Q: The target is the uncharacterized protein TP_0599 from Treponema pallidum: MMQLRCACERVFDIEHETVISLDEHPEFVARIQQGDFLSYQCPACGARIRAEIKTEFVWHAKNVHLLLVPERERLRCLAFCAGMHMSDGDSADFCEPFVLREHQTPVIGYAELADRVAILAWDLNPEIVEAVKFFVLEGAPHLGDKRVSCFFERCVGDTGSRVMELHVYGIREQQTAIMPVPMNVYERVERERGKQAELFEALYVGAYLSYKNVFTDA

The starting design is an 85-residue minibinder: MSKDFKDATTFYMPVIFKSKNNVIVEVVEFPLNFGGDKKDRITEEISKRAKKEVLEELKKEHKDNPILQKELDEAIDKVDKMKLN

A model of the two together, with the target as the first chain:
Amino acid sequence: MMQLRCACERVFDIEHETVISLDEHPEFVARIQQGDFLSYQCPACGARIRAEIKTEFVWHAKNVHLLLVPERERLRCLAFCAGMHMSDGDSADFCEPFVLREHQTPVIGYAELADRVAILAWDLNPEIVEAVKFFVLEGAPHLGDKRVSCFFERCVGDTGSRVMELHVYGIREQQTAIMPVPMNVYERVERERGKQAELFEALYVGAYLSYKNVFTDA
Amino acid sequence: MSKDFKDATTFYMPVIFKSKNNVIVEVVEFPLNFGGDKKDRITEEISKRAKKEVLEELKKEHKDNPILQKELDEAIDKVDKMKLN
Repeated sequence: MMQLRCACERVFDIEHETVISLDEHPEFVARIQQGDFLSYQCPACGARIRAEIKTEFVWHAKNVHLLLVPERERLRCLAFCAGMHMSDGDSADFCEPFVLREHQTPVIGYAELADRVAILAWDLNPEIVEAVKFFVLEGAPHLGDKRVSCFFERCVGDTGSRVMELHVYGIREQQTAIMPVPMNVYERVERERGKQAELFEALYVGAYLSYKNVFTDA
Repeated sequence: MSKDFKDATTFYMPVIFKSKNNVIVEVVEFPLNFGGDKKDRITEEISKRAKKEVLEELKKEHKDNPILQKELDEAIDKVDKMKLN
């Protein structure tokens, strides 16, 4: 159905569904978060290969249709969301034109998929979580750097003292910065959303939501 | 565009730096401009509890790494010795 090429030069076929129901397969939620999804074993050398395949994840329980956009299509996705036209010259390797349907919410790259799925699994509002990421990163040295990546991992603790565990990469080489953000930060941001309308608008490029959008140059 | 909360109080938000297999766990603090009324504030006690909850979860996640277990125990002890307001 689809072909992958291993670093050992072996080419092999995989079966991949372009639409996956998380309602019918709730076990996939944990696998996505663990990095154990869209992963295939080379039949020749045994190496594990993460496939960058455009995939829609339907999750009726969370009222969302996530579209996993491969990282190599990031610019095509962003241009589409911004209402711009991209030259076809750089898309010669793609089997079809980039399309984002009205009901689809894009996530670009596997790490963003895992992040969004975790947020939704904890019944948090992705818009509020992205705003929290912005406030946390703005307040610390070098965290506004575009090379820094912040992901939601889980909630930890009792209901009355629950903590958002954020994982930040790129602050220190070869280290993960884990930021235990108390839930009252999330609740404060949610409560004051109306007073921060410009921030919340800046989180988006069309349908694409990310705290990184706030740090981009005009 | 102002991103400060009107009645915010500056708190030092803890950060835990974890190395993959080098078993270094460091608890440091970063300033955050956050706070509000009494029920919304990040107090030193809430921050301390938050650090411990995450460190305990890391211990569960990495049960098979005795060197990291030692580093995590030392980090928890360091958190227990931090000042309380």

How does it sit?

A: Every structure here is a model, and every binding effect is predicted from those models rather than measured. The binder's first strand pairs with a target strand, its I16 and K18 making backbone hydrogen bonds to target I178 and T176. Its second helix lies across target V163 and P180, while its first helix and the loop after its second strand meet the target's helices around F135 and R188. Each mutant is compared with the parent, the best design so far, and swaps always name binder residues.

Q: Which direction does predicted binding move with F17Y, K18I and N85E?

A: Probably downward, so the parent stays. On the first strand, Y17 gains a hydrogen bond to target H142 but leaves R172, which also loses its salt bridge to binder E26. I18 keeps the backbone pairing but loses target I178. Position 85 has no lasting contact either way.

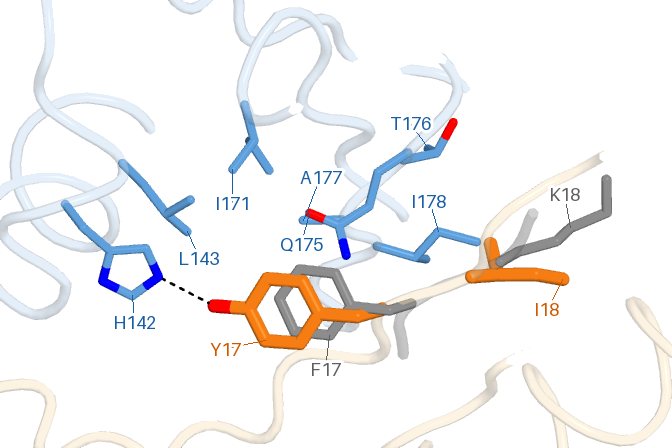
F17Y and K18I near target H142, T176 and I178, with old side chains gray, new ones orange and target residues blue. Here and below, any dashes link polar atoms that lie close in one sampled model; the description keeps to bonds found in a majority of the models.

Q: Do D4F, I46E and E53L reduce predicted affinity?

A: No, it seems to increase, making this the parent. In the first helix, D4 only grazes the target, whereas F4 settles against its F134, E198, L199 and V214. In the second helix, L53 adds target V163 and E46 gives up P182. Extra nonpolar contact may help, but no swap is isolated.

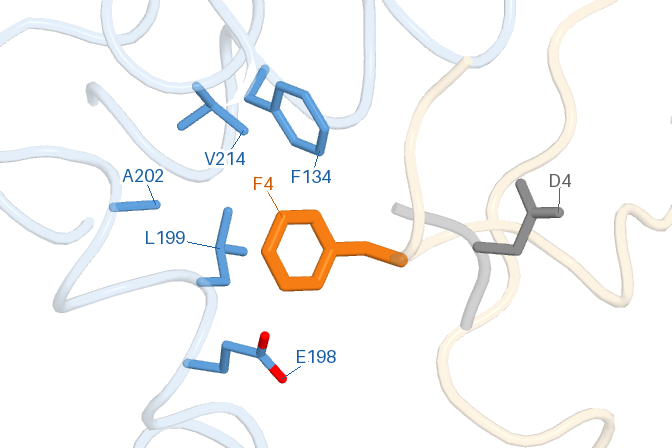
D4F beside target F134, L199 and V214.

Q: Tell me what F4I and R49Y do to modelled affinity.

A: They lower it sharply and are dropped. I4 keeps target L199 but misses F134, E198 and V214. In the second helix, Y49 still hydrogen-bonds to target S161 but lacks arginine's bond to that residue's backbone. Either loss could matter.

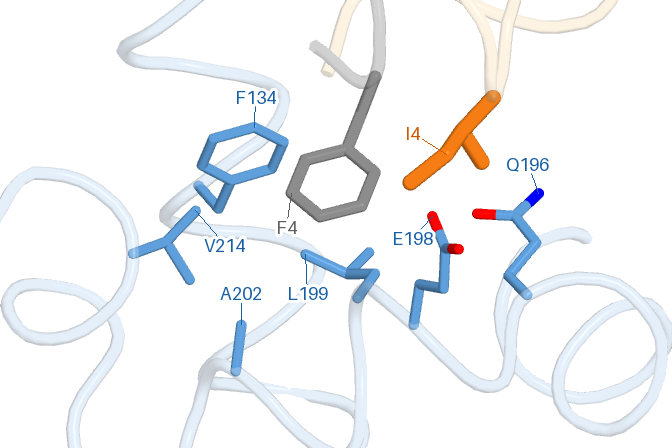
F4I with target F134, Q196 and L199.

Q: With F4Y, I24S and M82I, would you expect a stronger or weaker binder?

A: Stronger, by prediction, and it becomes the parent. Y4 keeps most of phenylalanine's contacts, while S24 and I82 have no lasting ones. Binder K20 gains a backbone bond to target Q174, extending the strand pairing, though which swap helps is unclear.

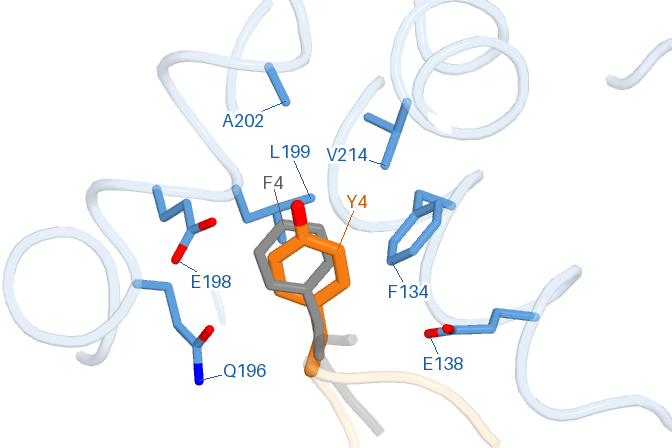
F4Y among target F134, L199 and V214.

Q: Assume F5L, P14F and N85E are introduced. Is binding predicted to drop?

A: No, it's predicted to stay level, and the parent remains. L5 keeps the first helix's contact with target F135 and adds E138, suggesting the ring is dispensable. F14 only brushes target P180, where proline rests closely, and E85 stays off the interface.

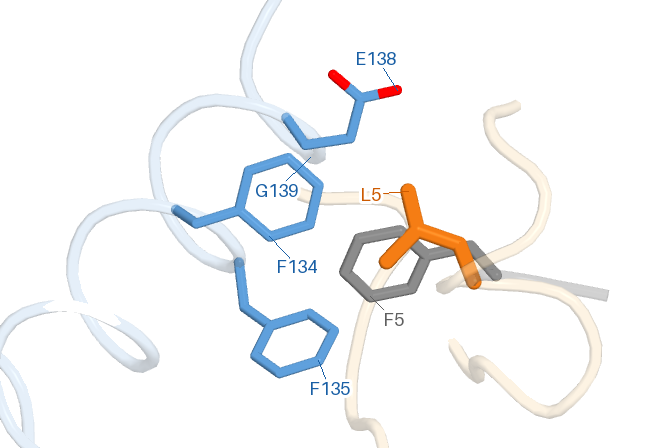
F5L beside target F135 and E138.

Q: What's your best estimate: do P31K, N33P and L53E strengthen, weaken or preserve binding?

A: They preserve it, by this prediction, and aren't kept. The pose shifts. Proline cannot donate a backbone hydrogen bond, and the bond to target G139 moves from binder position 33 to 31 as proline moves the other way. E53 loses leucine's contacts with target G157 and V163.

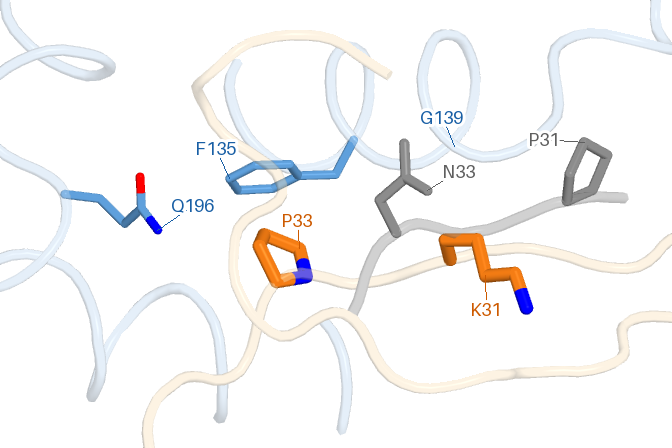
P31K and N33P near target F135 and G139.

Q: Which way does computed binding move with P31H and K51A?

A: Far upward, giving a new parent. H31, on the second strand, trades proline's contact with target P141 for a backbone bond to G139. Binder M13 and F30 gain nonpolar contacts, while position 51 skims target P180 before and after. The new bond may contribute, but these contacts don't establish why the gain is so large.

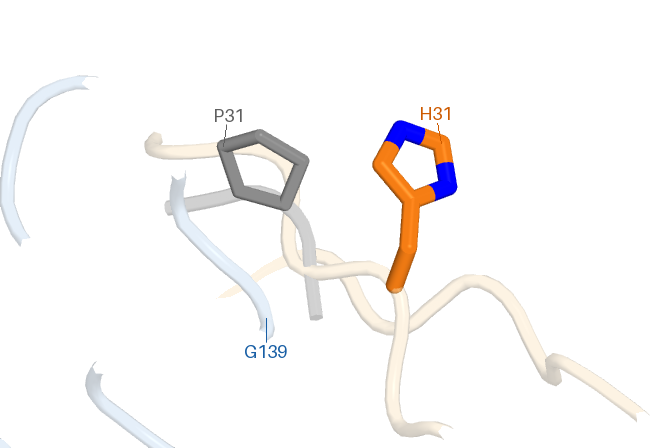
P31H beside target G139.

Q: Do Y4F and H31I reduce affinity?

A: No, predicted affinity seems steady, so the parent stands. F4 covers the same patch as tyrosine, without the hydrogen bond to target Q196. I31 retains the bond to target G139, which uses only backbone atoms.

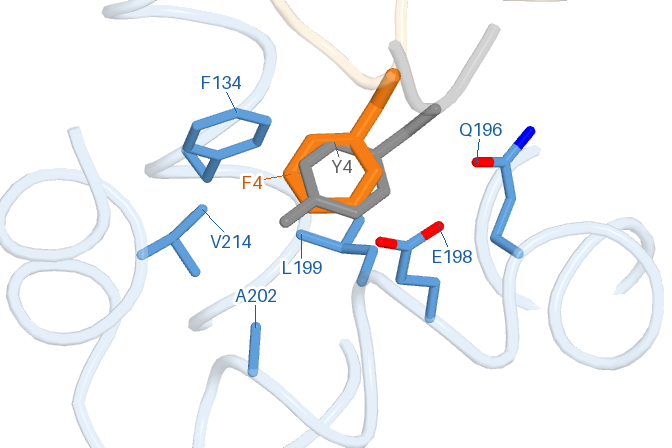
Y4F with target F134, Q196 and L199.

Q: Tell me what F17W and H31P do to predicted affinity.

A: They leave it about unchanged and aren't carried forward. The larger W17 adds target L143 and I171, while P31 forfeits the backbone bond to target G139. The effects may cancel, or that bond may matter little.

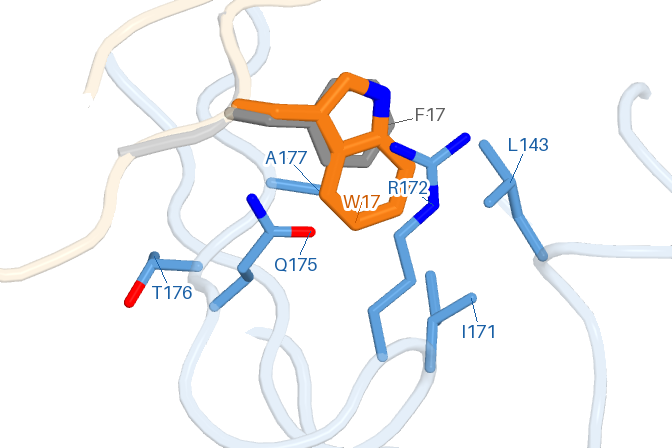
F17W among target L143, I171, R172 and A177.

Q: If I16Y and L32W were made, would you call the result stronger or weaker?

A: Weaker in the model, so the parent stays. Y16 keeps its strand pairing and adds packing against target I178 and P180. In the loop, W32 meets target V185 instead of F135, and binder F30 loses target A140 and M179. The bulky tryptophan may unsettle its neighbours.

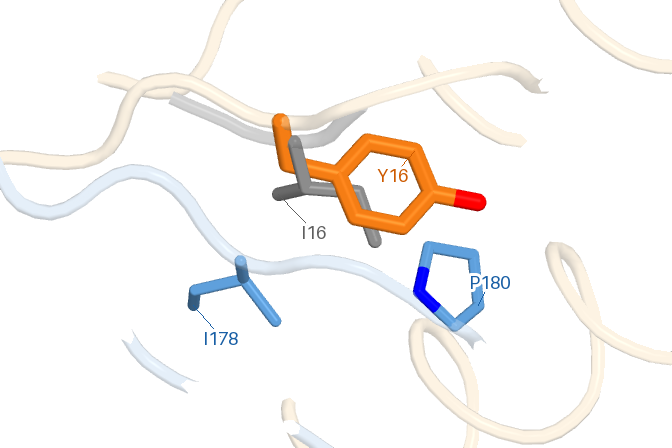
I16Y beside target I178 and P180.

Q: Assume V15M, F17Q and R49E go in. Is binding predicted to drop?

A: Yes, it's predicted to drop slightly, and they are set aside. On the first strand, M15 adds target L143 and A177, but Q17 loses R172, whose salt bridge to binder E26 also goes. The shorter, acidic E49 cannot replace arginine's hydrogen bonds to target S161.

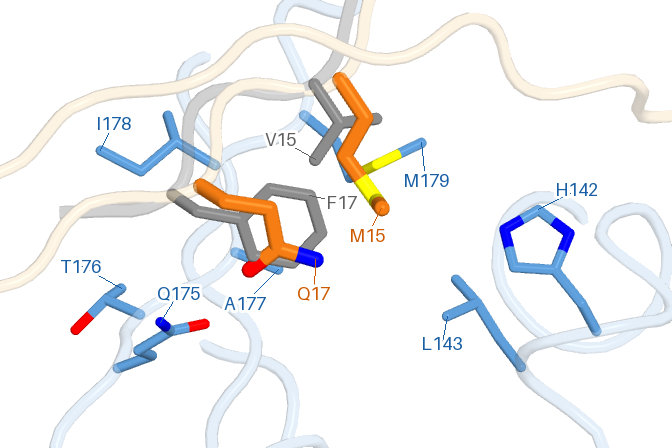
V15M and F17Q near target L143, A177 and M179.

Q: Could you estimate whether Y4V, I16T and E61Q strengthen, weaken or preserve binding?

A: They're expected to preserve it, leaving the parent in place. V4 withdraws from target F134 and L199, but binder M1 moves in, perhaps compensating. T16 keeps its backbone pairing. Q61, in the second helix, loses the salt bridge to target R154 without evident net cost.

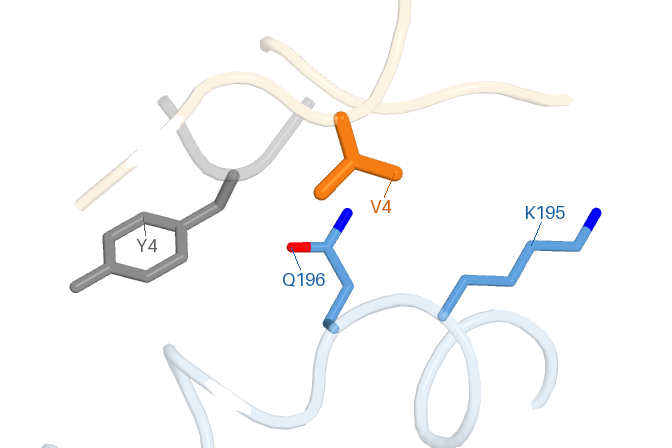
Y4V with target K195 and Q196.

Q: Where does predicted binding go with Y4M, F5Y and M13V?

A: Nowhere; it stays about flat, and the parent holds. M4 turns to target E138, leaving binder M1 to cover target L199 and V214. Y5 keeps phenylalanine's partners, while the shorter V13 holds target P180 but loses M179.

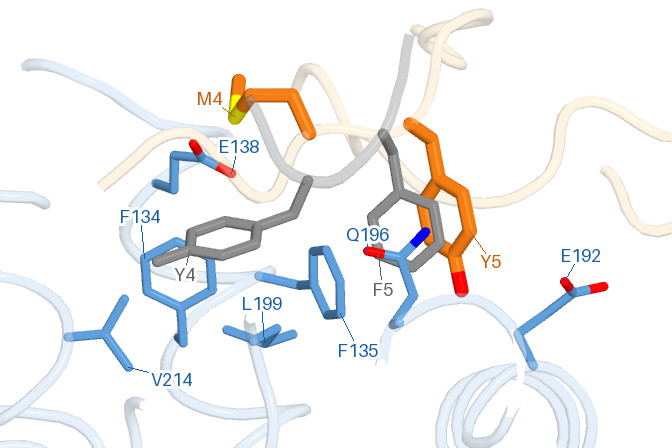
Y4M and F5Y near target F135, E138 and E192.

Q: Do K3E, Y4D and L53E reduce affinity?

A: No, predicted affinity seems to increase slightly, and this becomes the parent. E3 and D4 have no lasting target contact, and E53 only brushes the surface around target G157. Binder M13 adds target V181 and binder F34 adds target E192, but the contacts don't readily explain the gain. A ring at position 4 appears unnecessary here.

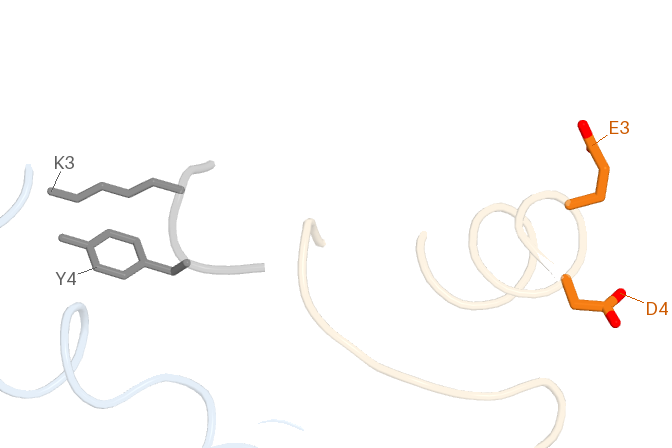
Y4D and K3E, with no target residue near enough to draw.

Q: Tell me what M13S and V15T do to computed affinity.

A: They leave it much the same, so the parent remains. Both polar replacements loosen the first strand's packing around target M179. New contacts elsewhere, including a hydrogen bond from binder T9 to target R188, may offset that.

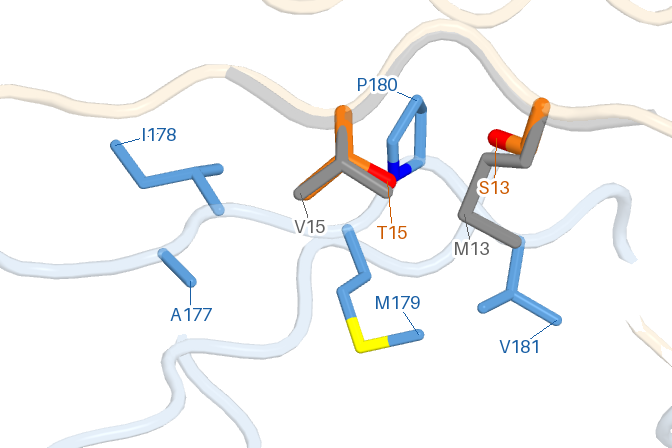
V15T and M13S along target A177 to V181.

Q: Would P14L, H31K and A50I make a stronger or weaker binder?

A: Weaker, as predicted by the model, and they're dropped. Positions 14 and 31 interact much as before. In the second helix, I50 adds target P182 to alanine's V163 and P180, while neighbouring binder R49 loses packing against target S161. Extra bulk may keep the helix from seating closely.

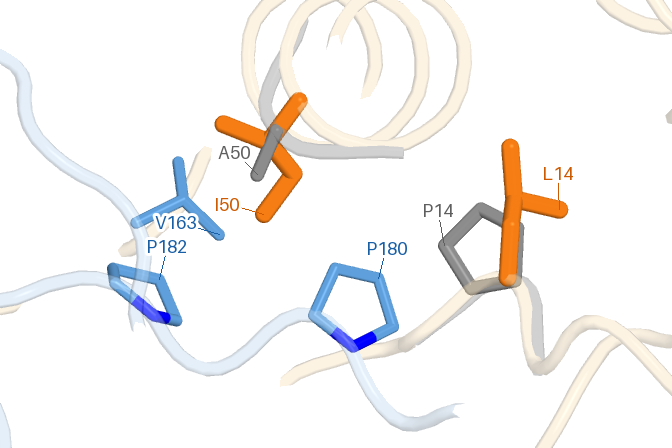
A50I and P14L near target V163, P180 and P182.

Q: Suppose G36E, I42T and A50K are introduced. Is binding predicted to drop?

A: Yes, it's predicted to drop, so the parent stays. In the loop, E36 gains a salt bridge to target R188, but T42 loses P182. K50 meets target P182 instead of V163 and P180, and the pose shifts. This again suggests limited room at position 50, though the loop swaps may share responsibility.

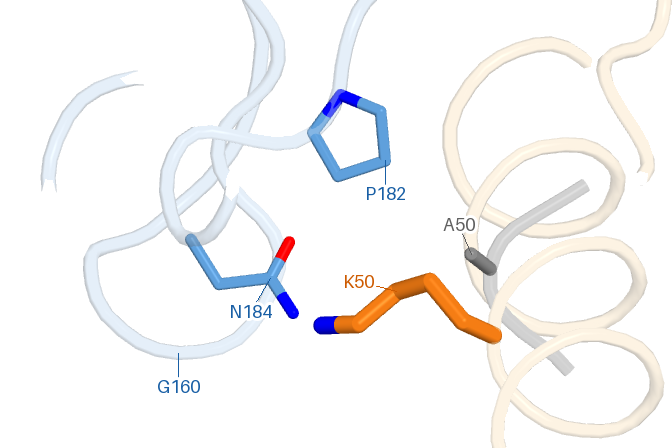
A50K with target G160, P182 and N184.

Q: By your estimate, do V15M, K18Y and L32W strengthen, weaken or preserve binding?

A: They weaken it, by this prediction, and aren't kept. M15 retains target M179, Y18 keeps its pairing and adds packing against target T176, and W32 exchanges target F135 for V136. Binder M13 loses target M179, P180 and V181, so the larger side chains may disturb the fit nearby.

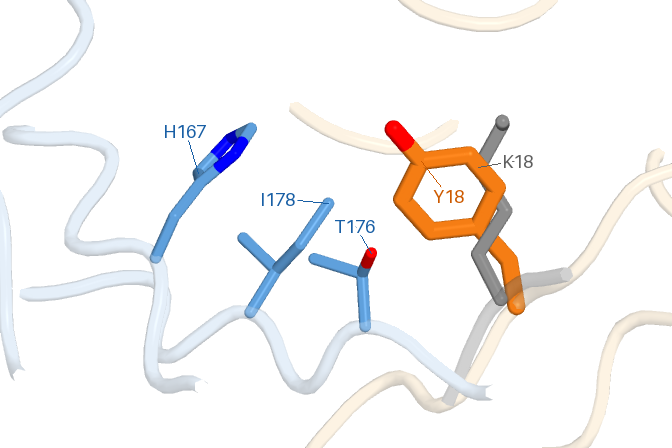
K18Y beside target H167, T176 and I178.

Q: Which design ranks best overall?

A: The one carrying K3E, I24S, P31H, I46E, K51A and M82I, with D4 and E53 as at the start. It is predicted to bind far better than the starting design, with a confidently modelled interface: MSEDFKDATTFYMPVIFKSKNNVSVEVVEFHLNFGGDKKDRITEEESKRAAKEVLEELKKEHKDNPILQKELDEAIDKVDKIKLN

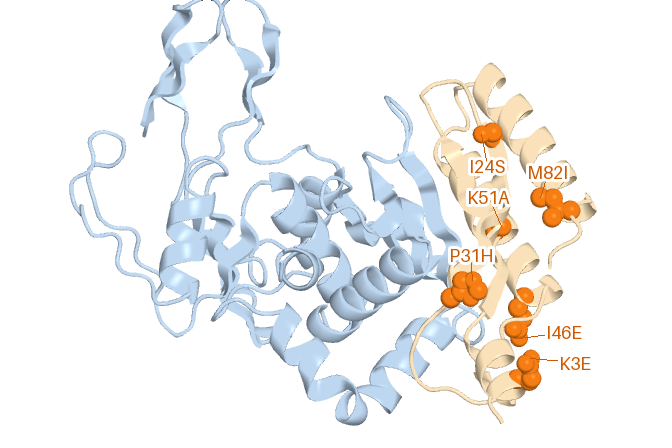
The final complex, with the target pale blue, the binder pale orange and side chains that differ from the start as orange spheres.

Q: What does this target want from a binder?

A: The predictions favor backbone pairing from binder positions 16 and 18 to target I178 and T176, surrounded by nonpolar packing. Binder F17 rests against target R172 and A177, F30 against target V136, L143 and M179, L32 and F34 against target F135, and I42 against target P182. Polar links include binder E26 to target R172 and binder R49 to target S161.

They also favor a small residue at binder position 50, leucine over tryptophan at 32, lysine at 18 and arginine at 49, though each preference is inferred from combined swaps. H31 with A51 gives the largest predicted step, yet histidine itself seems replaceable. Positions 4, 5 and 13 tolerate varied side chains. The main thing to avoid is bulk at 32 and 50, where a larger side chain's new contacts come alongside losses elsewhere.